Side-chain changes in a minibinder against a bacterial TfoX domain

The target is a bacterial TfoX N-terminal domain-containing protein, possibly just one domain of it, and the binder is a 74-residue minibinder.

Target sequence: MAYDKEIEARIKKVISPWKDRDEKKMFGGVCHLLNGKMFCGIYKNLLILRLGEEHSKDALKLPFVRPFDITGKPMKGWVMVGKEGFKGDHALRAWLNQARKYVRTL

Starting binder: DDYSIAFEVAFSVIERENLFGENLKPEYRQEGNTYIFKFTDEDEGIVYIIRVVIEDGVVTYTLVTVPEEEAENQ

Modelled complex:
């Protein structure tokens, strides 16, 4: 299984009312875009978030957040969140809104 | 750091040129001030090669698309 379909369903429920979104498959996972900019995705059971360098640095202080490093090298501005970090719907919505706010600045 | 800048440039190229693919496989290497991102589309047998050059704060890039068999030396 390339990515967790239950997590994807939870993400889609949160973002379904958002405008100008698109969905692409990449790296065996799913990418969600706002106005052509990726803001979140799923790789296996990990939530990928594009937060920018400042907010990614803060997020990485949490125990279940780690760098996004699928190229073999950590990418500043992106994080991966384990299931402990979004098991509640409120936490998931907060993460997704934070990524949304960041990509709107691009 | 310059790697993060280079990655953001390469990813913006993917976004702008719609280079997304379900089985895209990333590879990365650096040669001096050139940051080389290869994205292999295994289903189509092609490789997107994005070379980002960062020199004295100036960022430039190239994008080439080649058959997978020709990408080994690029």
């Amino acid at each position: 299984m390339a990515y967790d379909k239950e997590i994807e369903a939870r993400i889609k429920k949160v973002i379904s009312p958002w405008k100008d979104r698109d969905e692409k498959k990449m790296f065996g996972g799913v990418c969600h875009l706002l106005n052509g900019k990726m803001f979140c995705g799923i790789y296996k059971n990990l939530l990928i978030l594009r937060l920018g360098e400042e907010h990614s640095k803060d997020a990485l202080k949490l125990p279940f957040v780690r760098p996004f490093d699928i190229t073999g090298k950590p990418m500043k501005g992106w994080v991966m969140v384990g299931k402990e970090g979004f098991k509640g719907d409120h936490a998931l919505r907060a993460w997704l809104n934070q990524a949304r706010k960041y990509v709107r600045t691009l | 750091d310059d790697y993060s800048i280079a990655f953001e440039v390469a990813f913006s190229v993917i976004e702008r040129e719609n280079l997304f693919g379900e089985n895209l496989k990333p590879e990365y290497r650096q040669e001096g001030n050139t940051y080389i991102f290869k994205f292999t589309d295994e289903d189509e047998g092609i490789v997107y090669i994005i070379r980002v050059v960062i020199e004295d704060g100036v960022v430039t890039y190239t994008l080439v698309t080649v058959p997978e068999e020709e990408a080994e030396n690029q």

The target's site is built mainly from strands and loops. It offers nonpolar surface at M26, F27, L33, M38, I70, M75 and W78, interspersed with the basic residues K24, K25, K37, R50, K73 and K76. The starting binder covers it with its first helix, the following loop and parts of its first two strands.

All structures and binding changes here are computed predictions, not experimental observations. Each variant is made from the current lead, initially the starting binder, and its changes carry forward only if it becomes the new lead.

1. The binder bearing E8T is predicted to perform about like the current lead, which stays in place. On the binder's helix, E8 forms a salt bridge with target R50 and a hydrogen bond with target W78, whereas threonine only grazes target M75. Those polar links apparently bring little net benefit, perhaps because removing water from a carboxylate has its own cost.

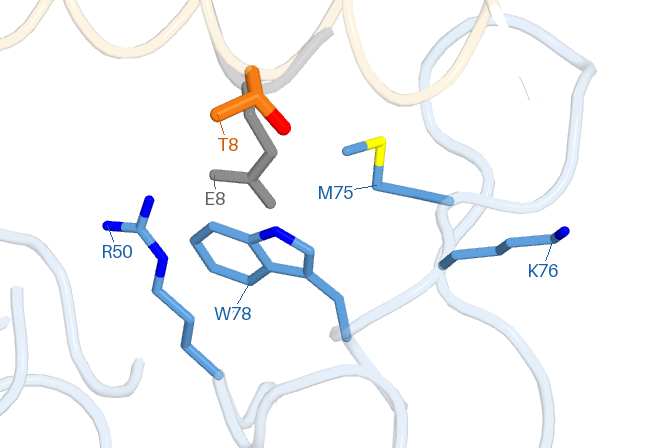
E8T beside target R50, M75, K76 and W78, with the old side chain gray, the new one orange and target residues blue. Each close-up shows one of several predicted models, with close polar atoms joined by dashes; a bond that most other predictions lack is treated as absent in the text.

2. After F7N/E15D, the binder is expected to show a large loss in affinity relative to the current lead. Binder F7 rests against target T71 and M75, while binder E15 reaches target K37, R50 and the M38 backbone. The variant cannot be placed reliably. Losing a nonpolar ring and shortening the acid could both contribute.

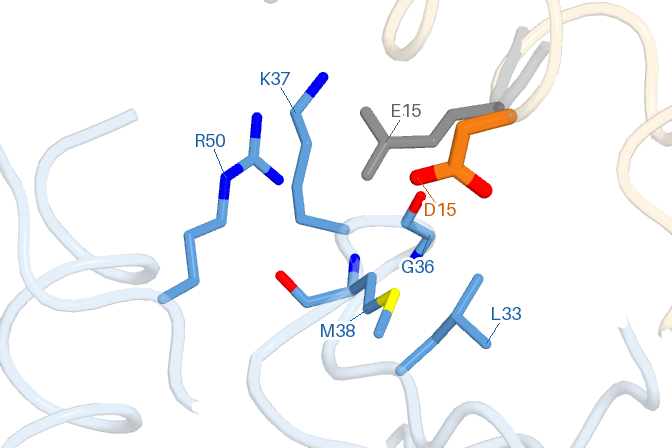
E15D, overlaid on the earlier pose, with target K37, M38 and R50.

3. With E22R in place, the binder is predicted to underperform the current lead. This binder loop residue keeps its backbone hydrogen bond to target G28 but lets go of target K25. The binder shifts, and its E8 parts from target R50 and W78. Repulsion between the new arginine and the target's K25 is a plausible cause.

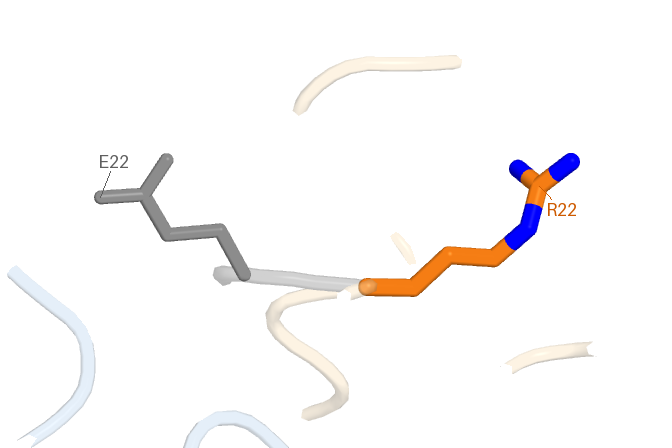
E22R, with the old binder superimposed on the new pose.

4. The binder bearing E8Q/F20H is computed to fall far short of the current lead. Glutamine only brushes target M38 and R50. Binder F20 lies against target K24, M26 and L33, but histidine finds no lasting partner, and the pose moves. Since E8T is tolerated, suspicion falls on losing the phenyl ring, though the pair does not separate the effects.

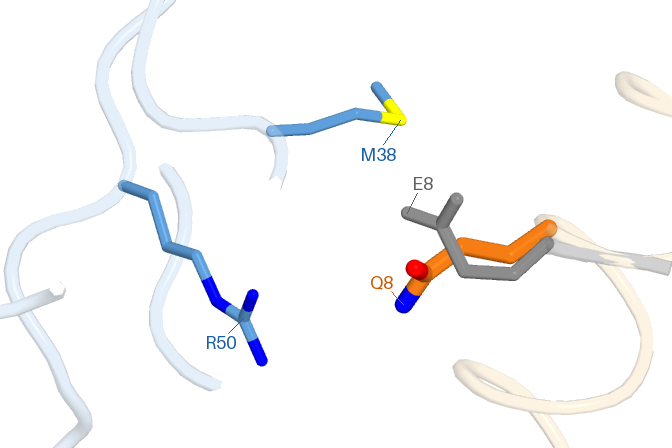
E8Q near target M38 and R50, with the old binder superimposed on the new pose.

5. After F11Y, predicted affinity drops far below that of the current lead. Binder F11 sits mid-helix among target M26, M38 and W78, and with tyrosine no dependable binding mode emerges. The only addition is a hydroxyl, which suggests that this nonpolar patch lacks either room or a hydrogen-bond partner for it.

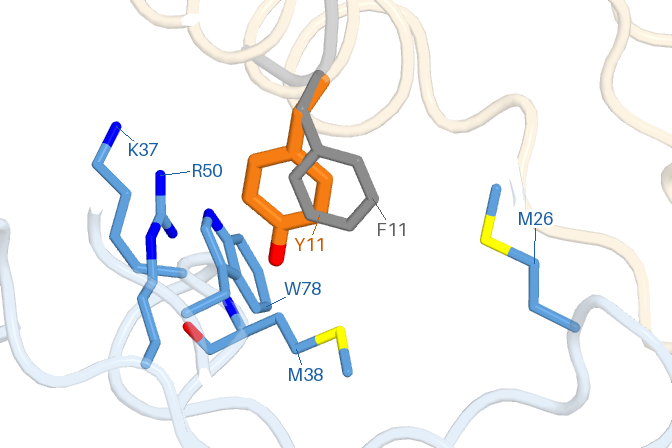
F11Y, overlaid on the earlier pose, with target M26, M38 and W78.

6. With F20P in place, the modelled binder underperforms the current lead. Proline does not sustain the ring's contacts with target K24, M26 and L33, and the binder shifts, drawing its E8 and F11 away from target W78. The phenylalanine probably anchors the loop, although proline may also distort the backbone.

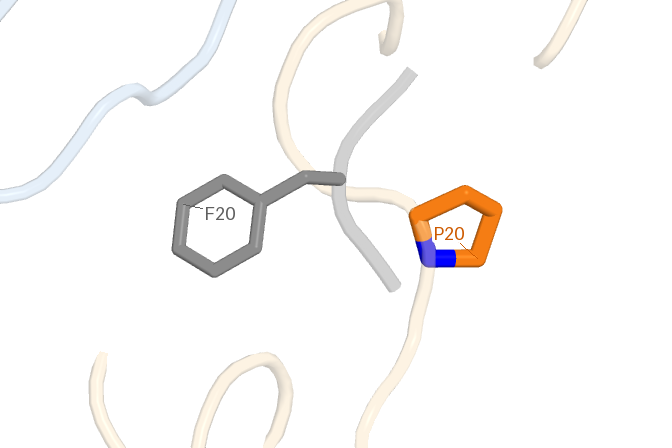
F20P, with the old binder superimposed on the new pose.

7. The binder bearing E22R/F39W is predicted to fare far worse than the current lead. Arginine gives up the loop's backbone hydrogen bonds and merely skims target F27 and G28. On the binder's second strand, W39 still meets target F27. The loss exceeds that of E22R alone, so the larger ring seems to add a penalty in this setting.

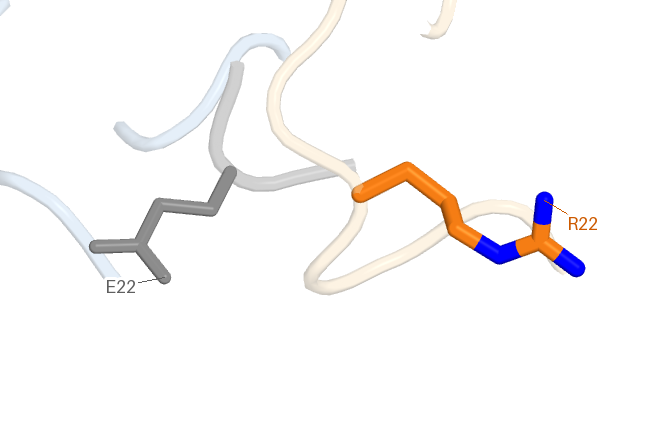
E22R in the paired variant, with the old binder superimposed on the new pose.

8. After E15Y, the binder is expected to lose affinity relative to the current lead. Tyrosine hydrogen-bonds to target D22 and lies along target K24, L33 and G36. It forfeits the glutamate's salt bridge to target R50 and hydrogen bond to the target's M38 backbone, and the new contacts apparently do not repay that loss.

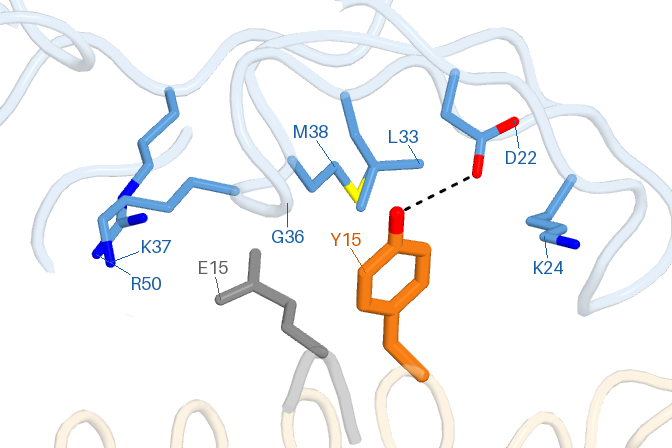
E15Y among target D22, K24, L33, G36, M38 and R50.

9. With Y3I/P26V in place, the binder is computed to trail the current lead by a wide margin. Binder Y3 hydrogen-bonds to target T71 and the K73 backbone, while binder P26 touches target F27 and I70. Isoleucine has no hydroxyl for such bonds and valine adds branching, but the variant's placement is uncertain and neither change can be singled out.

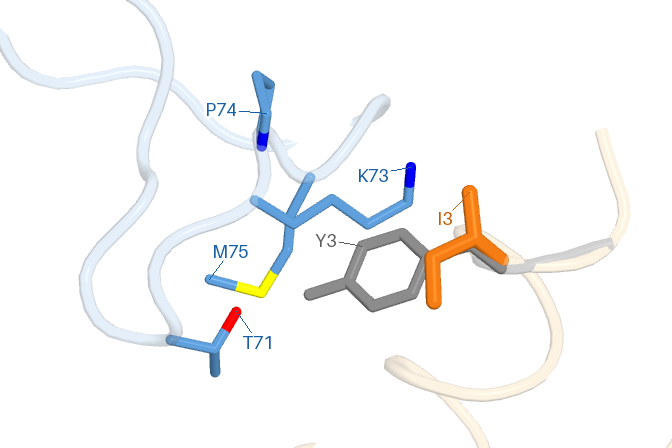
Y3I, overlaid on the earlier pose, with target T71, K73, P74 and M75.

10. The binder bearing P26A is predicted to outperform the current lead, and replaces it. On the binder's first strand, alanine keeps contact with target I70 and trades target F27 for T71. Elsewhere, binder E15 gains a salt bridge to target K37. A small residue free of proline's backbone constraint may let the strand settle more comfortably.

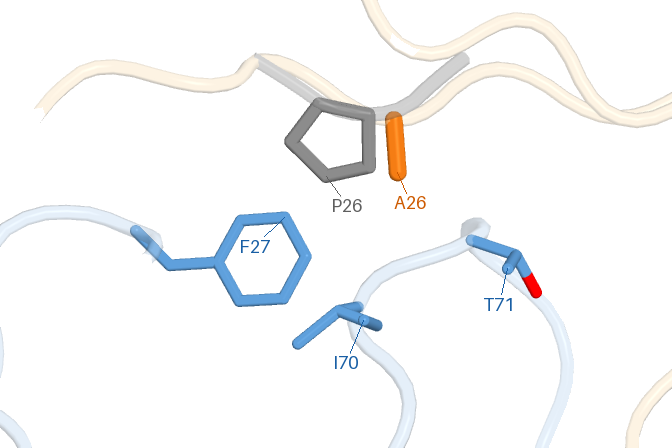
P26A beside target F27, I70 and T71.

11. After F7Y/F11W, the binder is expected to show lower affinity than the current lead, which now carries P26A. Tyrosine leaves target T71 and bonds to the target's K76 backbone, while tryptophan adds target F27 to the existing contacts. However, binder E15 loses its salt bridge to target K37. The bulkier rings may keep the helix from seating well.

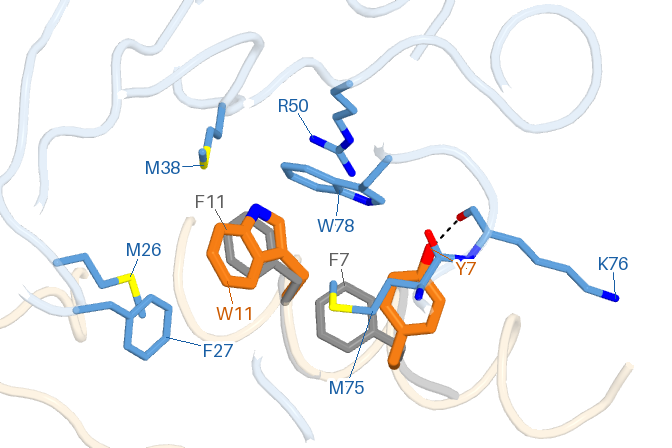
F7Y/F11W with target M26, F27, M38, M75, K76 and W78.

12. With E8N in place, the binder is predicted to underperform the current lead. Asparagine retains the hydrogen bond to target W78 but cannot form the salt bridge to target R50, and binder E15 loses its bridge to target K37. Threonine also removes the charge, without evident cost in the starting binder, so the disturbance at binder E15 may matter more.

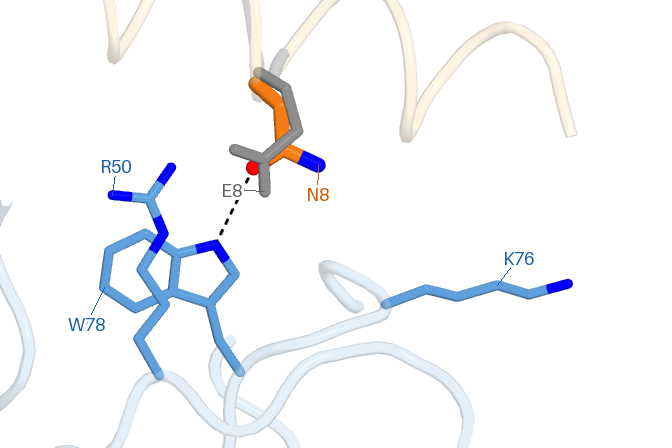
E8N beside target R50, K76 and W78.

13. The binder bearing I14L/E15N is computed to perform far below the current lead. Leucine still touches target M26, but asparagine abandons target K37, M38 and R50 for a glancing contact with K24. Binder F7, E8 and F11 all leave target W78. Losing the acid's charge and reach is a reasonable explanation, though leucine's shape may contribute.

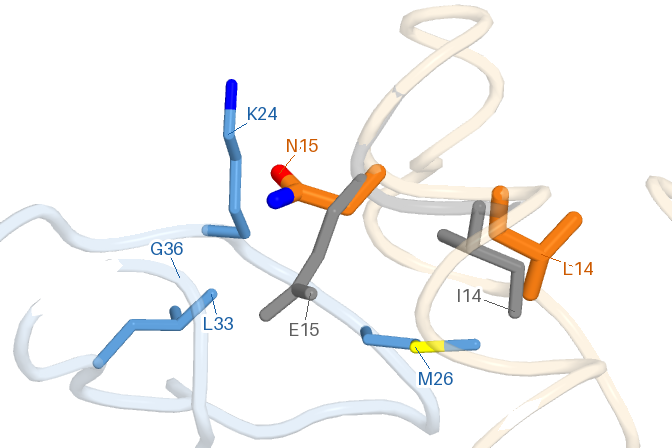
I14L/E15N near target K24, M26, L33 and G36, with the old binder superimposed on the new pose.

14. After F11I, predicted affinity is roughly level with the current lead, and the change is not kept. Isoleucine holds target M38 and W78 but releases M26, while binder I14, E15 and F20 close in on target M38. This position seems to need nonpolar bulk of a suitable size, with no requirement for a ring.

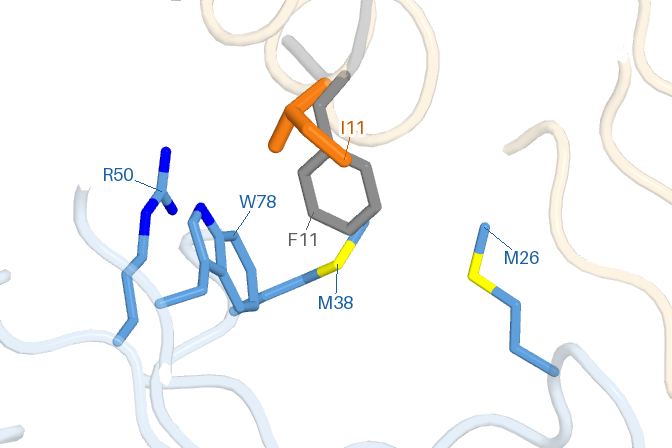
F11I among target M26, M38, R50 and W78.

15. With D1K/E22D in place, the modelled binder falls far behind the current lead. Binder D1 lightly touches target K76, and lysine there brings like charges together. Aspartate at binder position 22 preserves the contacts with target K25 and G28 and adds a backbone hydrogen bond to target F27. Repulsion may contribute, but the contacts hardly explain so large a loss.

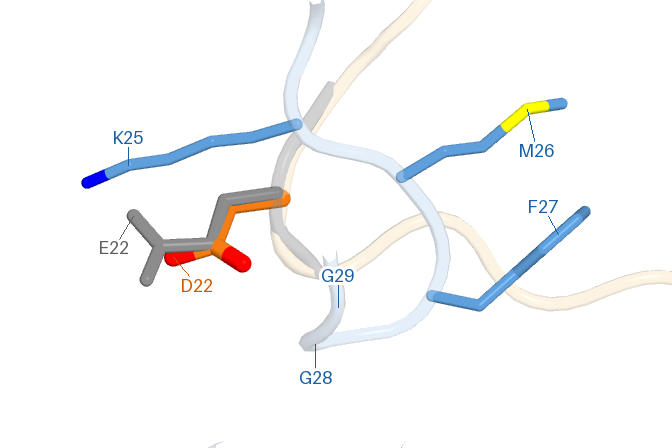
E22D alongside target K25, M26, F27 and G28.

16. The binder bearing E15Y/F37E is predicted to do far worse than the current lead. It removes the glutamate that bridges target K37 and R50, and puts a charge where binder F37 meets target T71. No trustworthy pose results. E15Y alone costs less in the starting binder, hinting that the strand change adds to the damage.

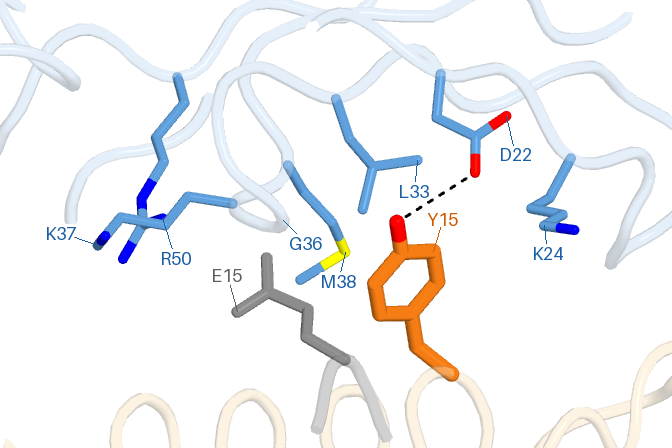
E15Y in the paired variant, with target D22, K24, K37, M38 and R50.

17. After I14L/F20L, the binder is expected to show a steep loss in affinity against the current lead. Binder position 14 moves from target M26 to F27, and binder L20 only grazes target K25 and F27. The helix also loses its hold on target W78. Both changes conserve hydrophobicity, so shape probably matters around target M26.

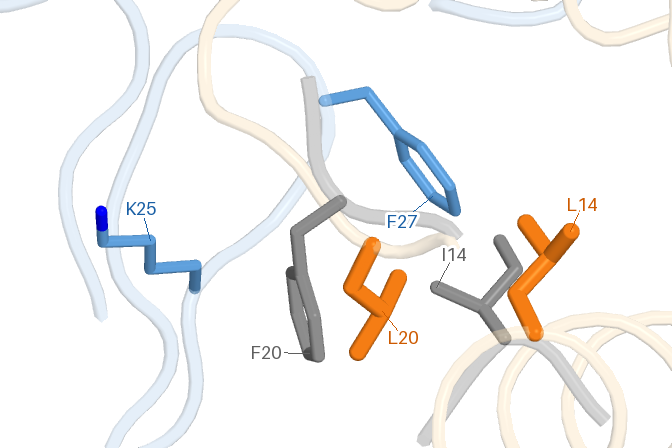
I14L/F20L near target K25 and F27, with the old binder superimposed on the new pose.

18. With F7M/F11I in place, the binder is predicted to outperform the current lead, and both changes are kept. Methionine retains target M75 and reaches I70 in place of T71 and W78. Isoleucine sits against target M38 and M75, and binder I14, E15 and F20 again gather around target M38. Because F11I alone is about neutral, the flexible methionine probably supplies the gain, at least alongside isoleucine.

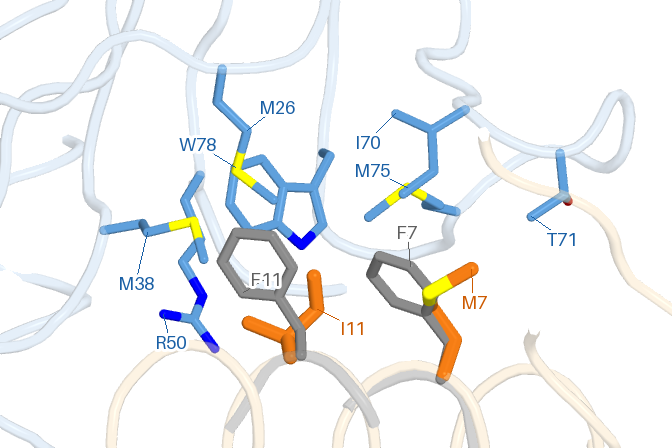
F7M/F11I with target M38, I70, T71, M75 and W78.

The best design overall is F7M/F11I/P26A. It is predicted to bind far better than the starting binder, and its interface is modelled with confidence.

Final binder: DDYSIAMEVAISVIERENLFGENLKAEYRQEGNTYIFKFTDEDEGIVYIIRVVIEDGVVTYTLVTVPEEEAENQ

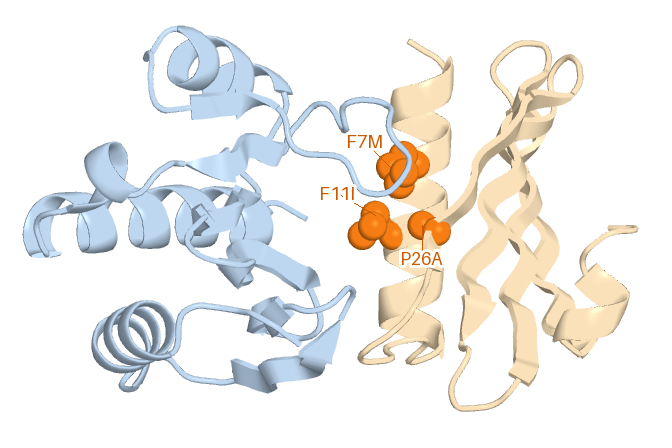
The final complex, with the target pale blue, the binder pale orange and the side chains that differ from the start as orange spheres.

For this target, the predictions favor a helix with a nonpolar face of moderate bulk. Methionine at binder position 7 and isoleucines at 11 and 14 cover target I70, M75, M38 and M26. Binder F20 extends that cover to target K24 and L33, and every variant replacing it fares worse. In the binder's strands, alanine is preferred to proline at 26, and F39 lies against target F27 and I70.

The target's basic residues appear to want acidic partners, especially a glutamate at binder position 15 that reaches target K37 and R50. The favored binder also keeps D1 by target K76, Y3 bonded to target T71, and E22 along the target's K25 to G28 stretch. Binder E8 looks more negotiable, with threonine tolerated but asparagine disfavored.

In the binder, the predictions argue against tyrosine at 11 or 15, proline at 20 and arginine at 22. Paired changes also cast doubt on larger rings at 7, 11 and 39, leucine at 14 or 20, lysine at 1 and an acid at 37.